User: The target is a DUF493 family protein from a Myxococcales bacterium.

Target sequence: MTSTPTPPHPRTAPSRDALLAVHDFPGEFIIKVFGPGPEQSDFNTRAAALAREVIRDEARITTRERVTPSGAKVCVTLEMHVLTVEEVEQVYARLYTLRDLLMIL

Starting antibody Fv, with heavy (HC) and light (LC) chains each numbered sequentially: VH: QVQLVESGPALVKPTQTLTLTCSFSGFSKKTSGYTISWIRQPPGKALEWLALISGAGIKDYSSSLKTRLTISKDTSKSQVVLTMTNMDPVDTATYYCARDDNMDDYITLDLDLWGRGTLVTVSS VL: QPVLTQPPSASGTPGQRVTISCSGSSSIIGDSEISWYQQVPGTAPKLLIYGNDDQLSGVPDRFSGSKSATSASLAISGLQSEDEADYYCAALDLSDTFDVVFGGGTKLTVL

Computed backbone of the complex, before any changes:
Amino acid sequence: MTSTPTPPHPRTAPSRDALLAVHDFPGEFIIKVFGPGPEQSDFNTRAAALAREVIRDEARITTRERVTPSGAKVCVTLEMHVLTVEEVEQVYARLYTLRDLLMIL
Amino acid sequence: QVQLVESGPALVKPTQTLTLTCSFSGFSKKTSGYTISWIRQPPGKALEWLALISGAGIKDYSSSLKTRLTISKDTSKSQVVLTMTNMDPVDTATYYCARDDNMDDYITLDLDLWGRGTLVTVSS
Amino acid sequence: QPVLTQPPSASGTPGQRVTISCSGSSSIIGDSEISWYQQVPGTAPKLLIYGNDDQLSGVPDRFSGSKSATSASLAISGLQSEDEADYYCAALDLSDTFDVVFGGGTKLTVL
């Protein structure tokens, strides 16, 4: 624990061509978002809220959380029924506004 | 029938750029897609993760090698392409592509399907 | 220093139980979930265990995983000659780099 942490990897924008090549729209889509744990932040609720700004129909989105054993980190899983590729792009764009975003997949 | 096949084998000279392709077929029509990783293994040594690309095209690279690596999808050919610059004899290894089907909540990368691997030899 | 440390070798006789350890910092092992891979010489790795203790479909029940704050273990009960292979633990390093990391590997010999 004596070295300075490496900065998080550069953010990569989603590729519309890649999305259209391998995904059907409408269809199911999962995004995993990593950030500070719920004991020290409201990252989990902010991430879920941002996704729900795009996927406004409650029946089309489920959010789940998995917290690391120490409580330091959380993975928020966004399970979405997306109607268009634009919805996926908009969700990623909203999630990238999270200043404390550690990783996204 | 789901398959991953690496291009090669390859013989490259020091300083040259390596380009490898991972061809994939038979993947399910799941809408979340798959994450494809590249992993290498020098002869008699441990596995080393290099890079990944998600179904959405989100990329991540080994922090120690990221300045030498580029990963991309060739959507016209159902291929993932890895490029590694400035090859050196120490980069001689078997290179694998592998997938994570992204179906669980776990905080890990679960590579449940691997290609057979391809030998890359960097001449001395 | 490797992020995940495994003993370089392990051995057992048929029918015995063998454990292979994977150790690291509490920030890596404690805050990550461990996967285990088997590699028979000359072949690609095969996923056995994910999420610390979940078996991939088709993996014999005699393979099991466990984890504590600084160590993970792969256990093989009822050891068989075909279990002779290299075994690797792996994790996503959430403490610093966000790299996928593998342990150094353990060569299991079945005596």

Reply: All structures and binding outcomes here are computed predictions, and none has been measured.

User: Weaker or stronger: the binder with HC p.Tyr61Phe + p.Asp105Ser + p.Ile107Val and LC p.Asp31Gly? HC Tyr61 has no steady contact. In CDR-H3, Asp105 salt-bridges target Arg64 and Ile107 packs against target Phe34, Arg66 and Cys75. LC Asp31 hydrogen-bonds to target Ser70.

Reply: Much weaker, as predicted. The binder shifts, and HC Val107 and LC Gly31 meet target Lys73 instead. Losing the salt bridge and Ser70 bonds together probably hurts.

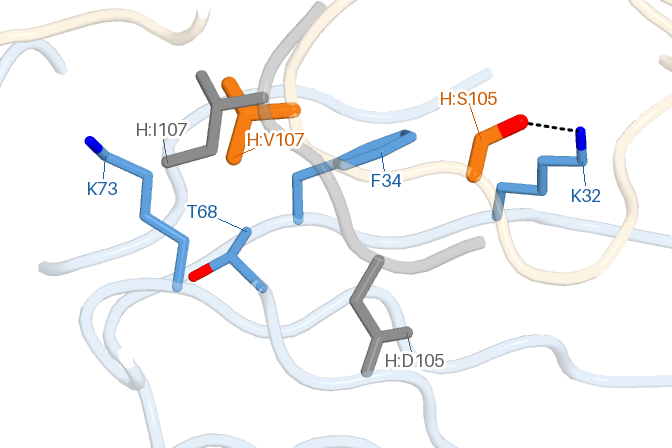
HC p.Asp105Ser + p.Ile107Val near target Lys32, Phe34 and Lys73, the old binder overlaid on the new pose, with old side chains gray, new orange and target blue. Here and below, any dashes link polar atoms that lie close in one sampled model; the description keeps to bonds found in a majority of the models.

User: Is the effect of HC p.Ile107Tyr alone, at that Phe34 patch, positive, negative, or null for affinity?

Reply: Positive, in the model, so this becomes the parent. Tyrosine keeps isoleucine's partners, adds target Thr68 and hydrogen-bonds to the backbone of Arg66 and Val67. Combining a ring with a polar tip likely helps.

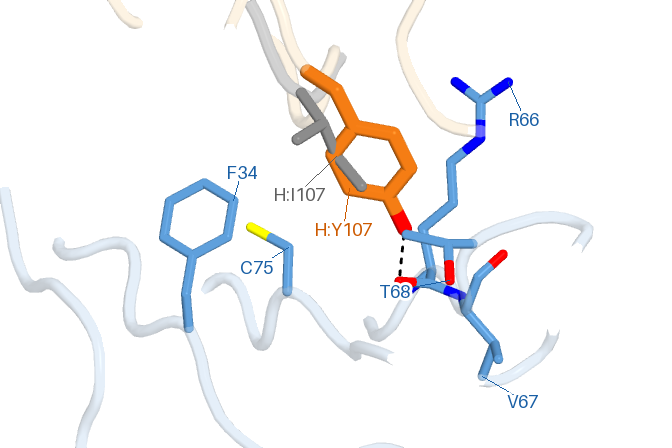
HC p.Ile107Tyr with target Phe34, Arg66, Val67, Thr68 and Cys75.

User: Assume HC p.Gly33Val + p.Asp105Val and LC p.Glu33Asp. HC Gly33 grazes target His23, while HC Asp105 and LC Glu33 pair with target Arg64 and Arg66, respectively. Is binding predicted to drop?

Reply: Yes, it's predicted to drop. LC Asp33 keeps its salt bridge, but HC Val105 only rests against Arg64. The missing charge is a plausible cause.

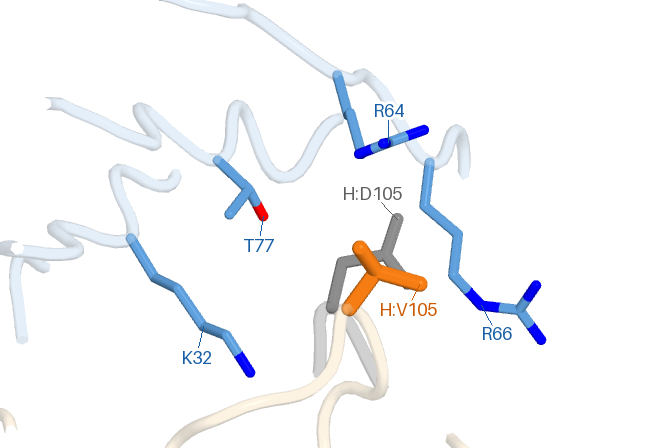
HC p.Asp105Val with target Arg64 and Arg66.

User: Weaker or stronger: HC p.Lys29His + p.Met103Tyr + p.Asp105Tyr and LC p.Glu33Trp? Both arginine-pairing acids change. HC Lys29, in CDR-H1, bonds to target Leu20's backbone, and HC Met103 touches target Ile30.

Reply: Predicted weaker. LC Trp33 packs broadly, but the pose moves and both salt bridges go, along with HC Tyr107's backbone bonds. Aromatic bulk seems a poor substitute.

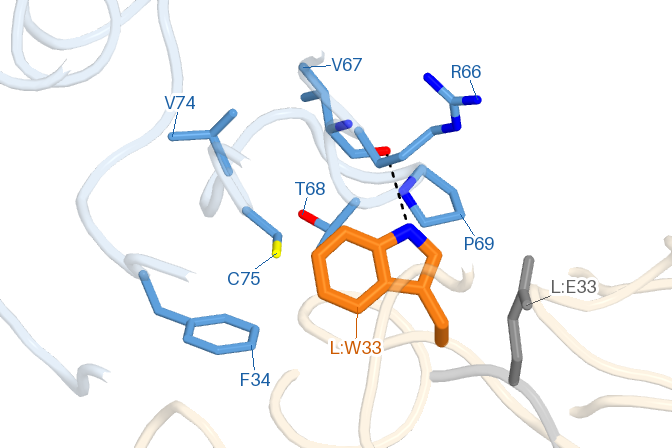
LC p.Glu33Trp with target Phe34, Arg66 and Thr68.

User: What is the effect of HC p.Ser32Tyr + p.Tyr61Leu and LC p.Asp31His + p.Leu94Glu? The HC residues only skim the target. LC Asp31 bonds to target Ser70, and LC Leu94, in CDR-L3, lies against target Phe34.

Reply: Strongly negative, by prediction. LC Glu94 gains a salt bridge to target Lys73 in a shifted pose, apparently too little to replace the Ser70 bonds and hydrophobic packing.

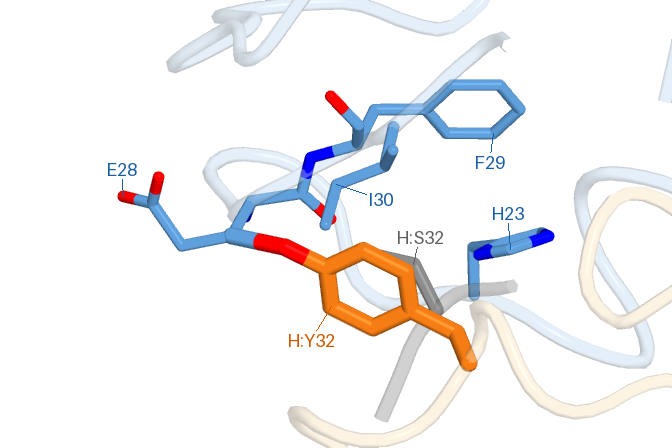
HC p.Ser32Tyr with target His23, Glu28 and Ile30.

User: Assume HC p.Lys29Arg + p.Ser32Ala + p.Ala56Asp + p.Asp60Ala. Lys29 and Ser32 lie near target His23. In CDR-H2, Ala56 packs against target Leu19 and Tyr92, and Asp60 against target Met103. Does binding drop?

Reply: Yes, it's expected to. HC Arg29 gains a salt bridge to target Asp24, but HC Asp56 brings charge beside target Pro14 and Leu19, which may cost more.

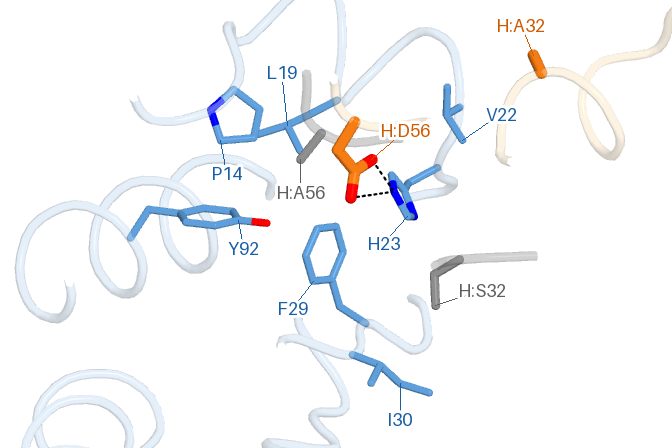
HC p.Ser32Ala + p.Ala56Asp with target Pro14, Leu19, Val22 and His23.

User: Weaker or stronger: HC p.Lys29Ile + p.Asn102Ile and LC p.Thr97Gly? HC Lys29 lies along target Leu20 to His23, HC Asn102 brushes target Lys32, and LC Thr97 has no steady partner.

Reply: Weaker, the model says. HC Ile102 adds packing, but HC Ile29 nearly lets go and the binder shifts. Lysine's reach and hydrogen bond may be missed.

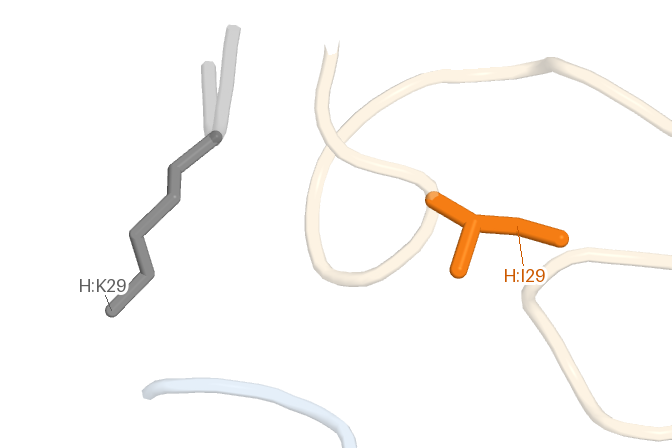
HC p.Lys29Ile, with the old binder overlaid on the new pose.

User: Positive, negative, or null: HC p.Thr31Leu + p.Lys59Ile + p.Asp105Trp? The first two hardly reach the target, while Asp105 holds target Arg64.

Reply: The computed effect is strongly negative. HC Trp105 turns to target Thr77 and Glu79, and HC Tyr107 loses its bond to Arg66. The lost salt bridge is again a suspect.

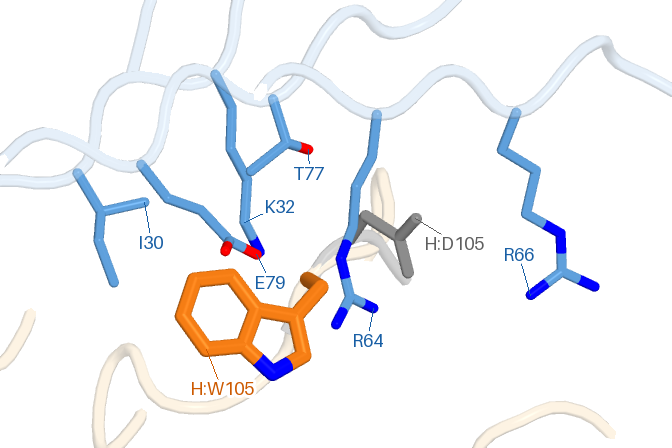
HC p.Asp105Trp with target Arg64, Thr77 and Glu79.

User: Assume HC p.Thr31Ser + p.Gly55Phe + p.Tyr107Val and LC p.Glu33Asp. HC Thr31 and Gly55 graze target Val22 and His23, while HC Tyr107 and LC Glu33 engage target Arg66. Is binding predicted to drop?

Reply: No, it's predicted to rise, making this the parent. In a shifted pose, HC Phe55 packs against target His23 and Phe29, HC Val107 against Phe34, Thr68, Val74 and Cys75, and LC Asp33 keeps the salt bridge. The added CDR-H2 ring may offset tyrosine's lost bonds, though no mutation is isolated.

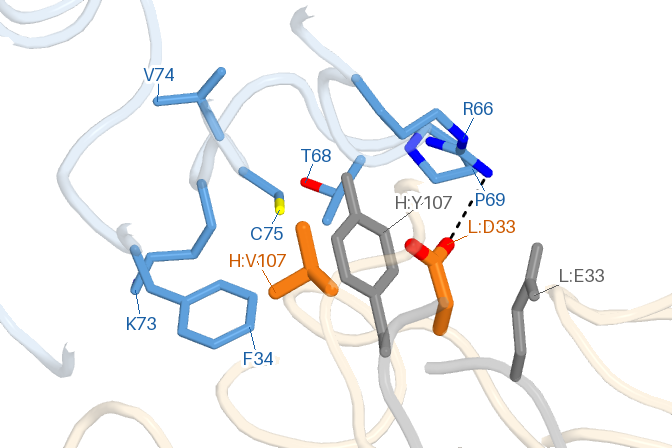
HC p.Tyr107Val and LC p.Glu33Asp with target Phe34, Arg66, Val74 and Cys75.

User: Weaker or stronger: HC p.Ala56Val and LC p.Leu94Phe + p.Thr97Gly? HC Ala56 now touches target Phe29 and Tyr92, LC Leu94 touches target Phe34, Lys73, Leu102 and Met103, and LC Thr97 remains free.

Reply: Predicted stronger, and all three carry forward into the new parent. HC Val56 sits against target Pro14 and Leu19, and LC Phe94 against Lys73 and Leu102. Larger hydrophobic groups may fit these surfaces better.

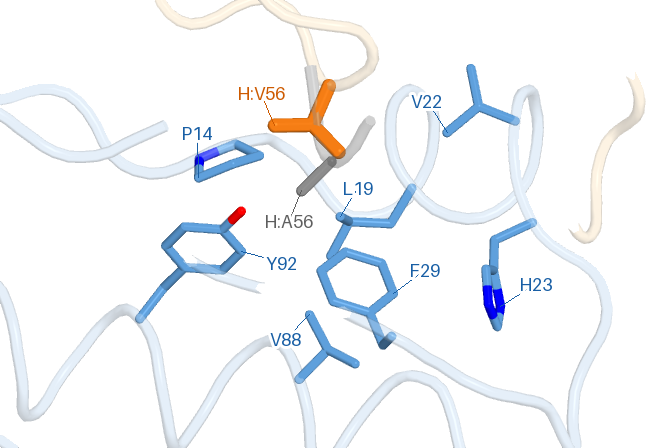
HC p.Ala56Val with target Pro14, Leu19, Phe29 and Tyr92.

User: What is the effect of HC p.Asp105Trp and LC p.Phe94Val + p.Phe98Val? HC Asp105 binds target Arg64 and Thr77. The CDR-L3 rings cover target Lys73, Leu102, Phe34 and Met103.

Reply: Negative, as modelled. HC Trp105 lies against the arginines without pairing charges, and LC Val98 misses Phe34. Either loss could contribute.

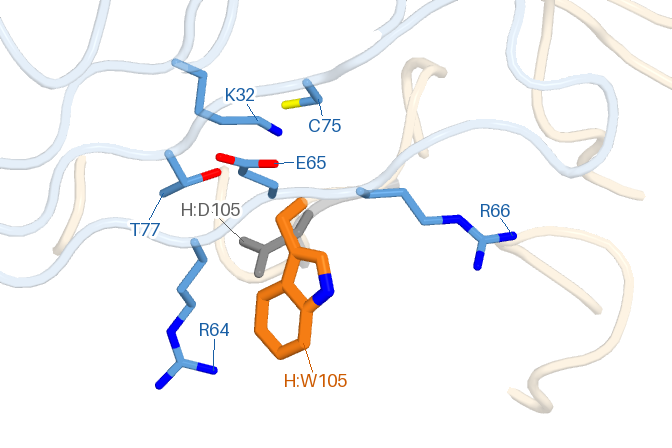
HC p.Asp105Trp with target Arg64, Arg66 and Thr77.

User: Assume HC p.Lys30Arg, where the CDR-H1 lysine rests against target Asp24. Does binding drop?

Reply: No, it's predicted to stay about level, and the parent stands. Arginine just brushes target His23, suggesting that lysine's contact contributes little.

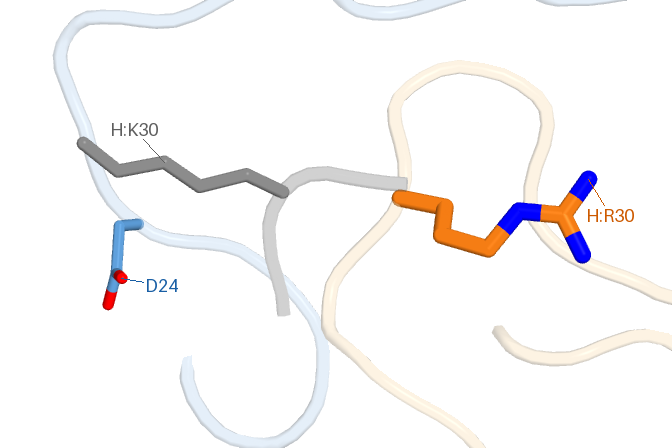
HC p.Lys30Arg with target Asp24.

User: Weaker or stronger: HC p.Thr35Tyr? This threonine just reaches target Leu105.

Reply: Predicted weaker. Tyrosine packs against Leu105, while HC Ile58 loses target Ile104. The ring may disturb its neighbours, but the contacts don't clearly explain the drop.

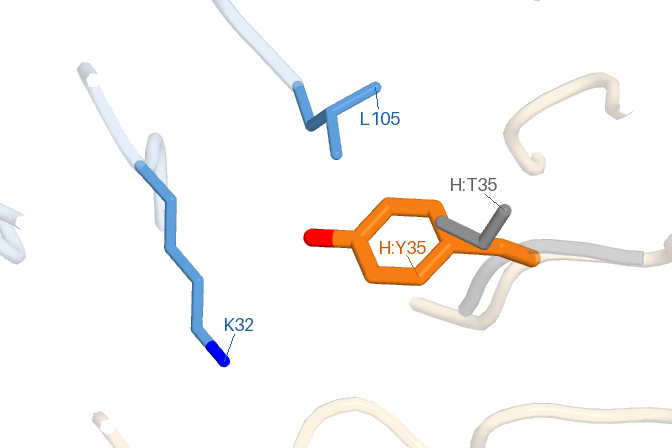
HC p.Thr35Tyr with target Lys32 and Leu105.

User: Positive, negative, or null: HC p.Val56Leu + p.Asp60Tyr + p.Tyr106Met and LC p.Phe94Ser? In order, the old residues touch target Pro14 and Leu19, Met103, Arg66, and Lys73 and Leu102.

Reply: Strongly negative, in the prediction. HC Leu56 and Tyr60 add contacts, but HC Met106 sits loosely, LC Ser94 leaves Leu102, and HC Phe55 loses target Phe29. Reduced aromatic packing may be responsible.

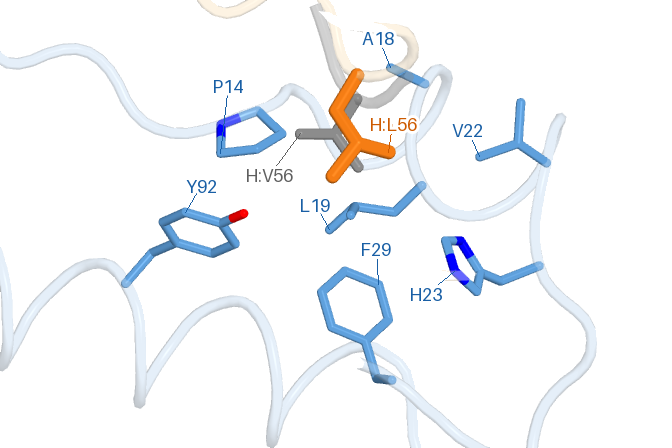
HC p.Val56Leu with target Pro14, Leu19 and Phe29.

User: Assume HC p.Ser28Met, at a CDR-H1 position without steady contact. Does binding drop?

Reply: No, it's expected to stay about level. Methionine finds no steady partner either, which probably explains why. The parent stays.

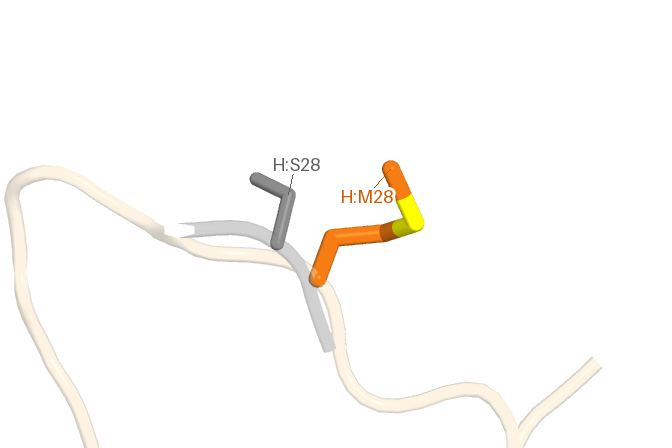
HC p.Ser28Met, with no target residue close enough to draw.

User: Which design is best overall, and what does this target want?

Reply: The best carries HC p.Thr31Ser + p.Gly55Phe + p.Ala56Val + p.Ile107Val and LC p.Glu33Asp + p.Leu94Phe + p.Thr97Gly. It is predicted to bind far better than the start, with a confidently modelled interface.

Its sequence: VH: QVQLVESGPALVKPTQTLTLTCSFSGFSKKSSGYTISWIRQPPGKALEWLALISFVGIKDYSSSLKTRLTISKDTSKSQVVLTMTNMDPVDTATYYCARDDNMDDYVTLDLDLWGRGTLVTVSS VL: QPVLTQPPSASGTPGQRVTISCSGSSSIIGDSDISWYQQVPGTAPKLLIYGNDDQLSGVPDRFSGSKSATSASLAISGLQSEDEADYYCAALDFSDGFDVVFGGGTKLTVL

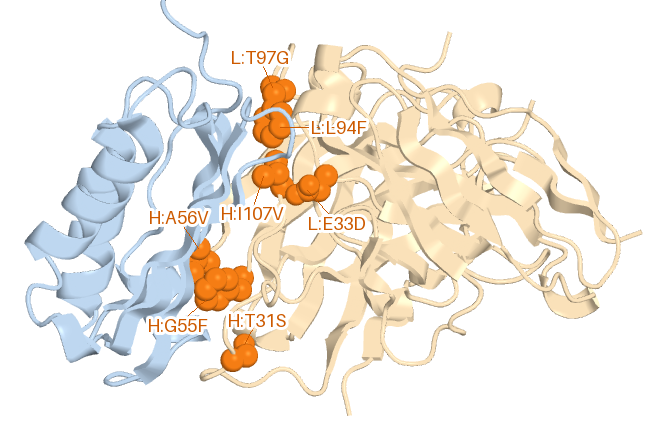
The final complex, target pale blue and binder pale orange, with side chains changed from the start as orange spheres.

The predictions favor acids facing the target's basic residues: HC Asp105 at Arg64, Asp or Glu at LC 33 for Arg66, and LC Asp31 near Ser70 and Lys73. HC Lys29 supplies the opposite charge at target Asp24.

Around these, they favor hydrophobic packing: HC Phe55 on target Val22 and Phe29, HC Val56 on Pro14 and Leu19, HC Ile58 on Tyr92, HC Tyr106 on Arg66, and LC Phe94 and Phe98 across Leu102, Met103 and Phe34. HC 107 suits tyrosine or valine, depending on the accompanying mutations.

They disfavor neutralizing those acids, putting charge at HC 56 or polar residues at LC 94, and placing tyrosine at HC 35. Only the last is tested alone, so the others remain inferences from combined mutations.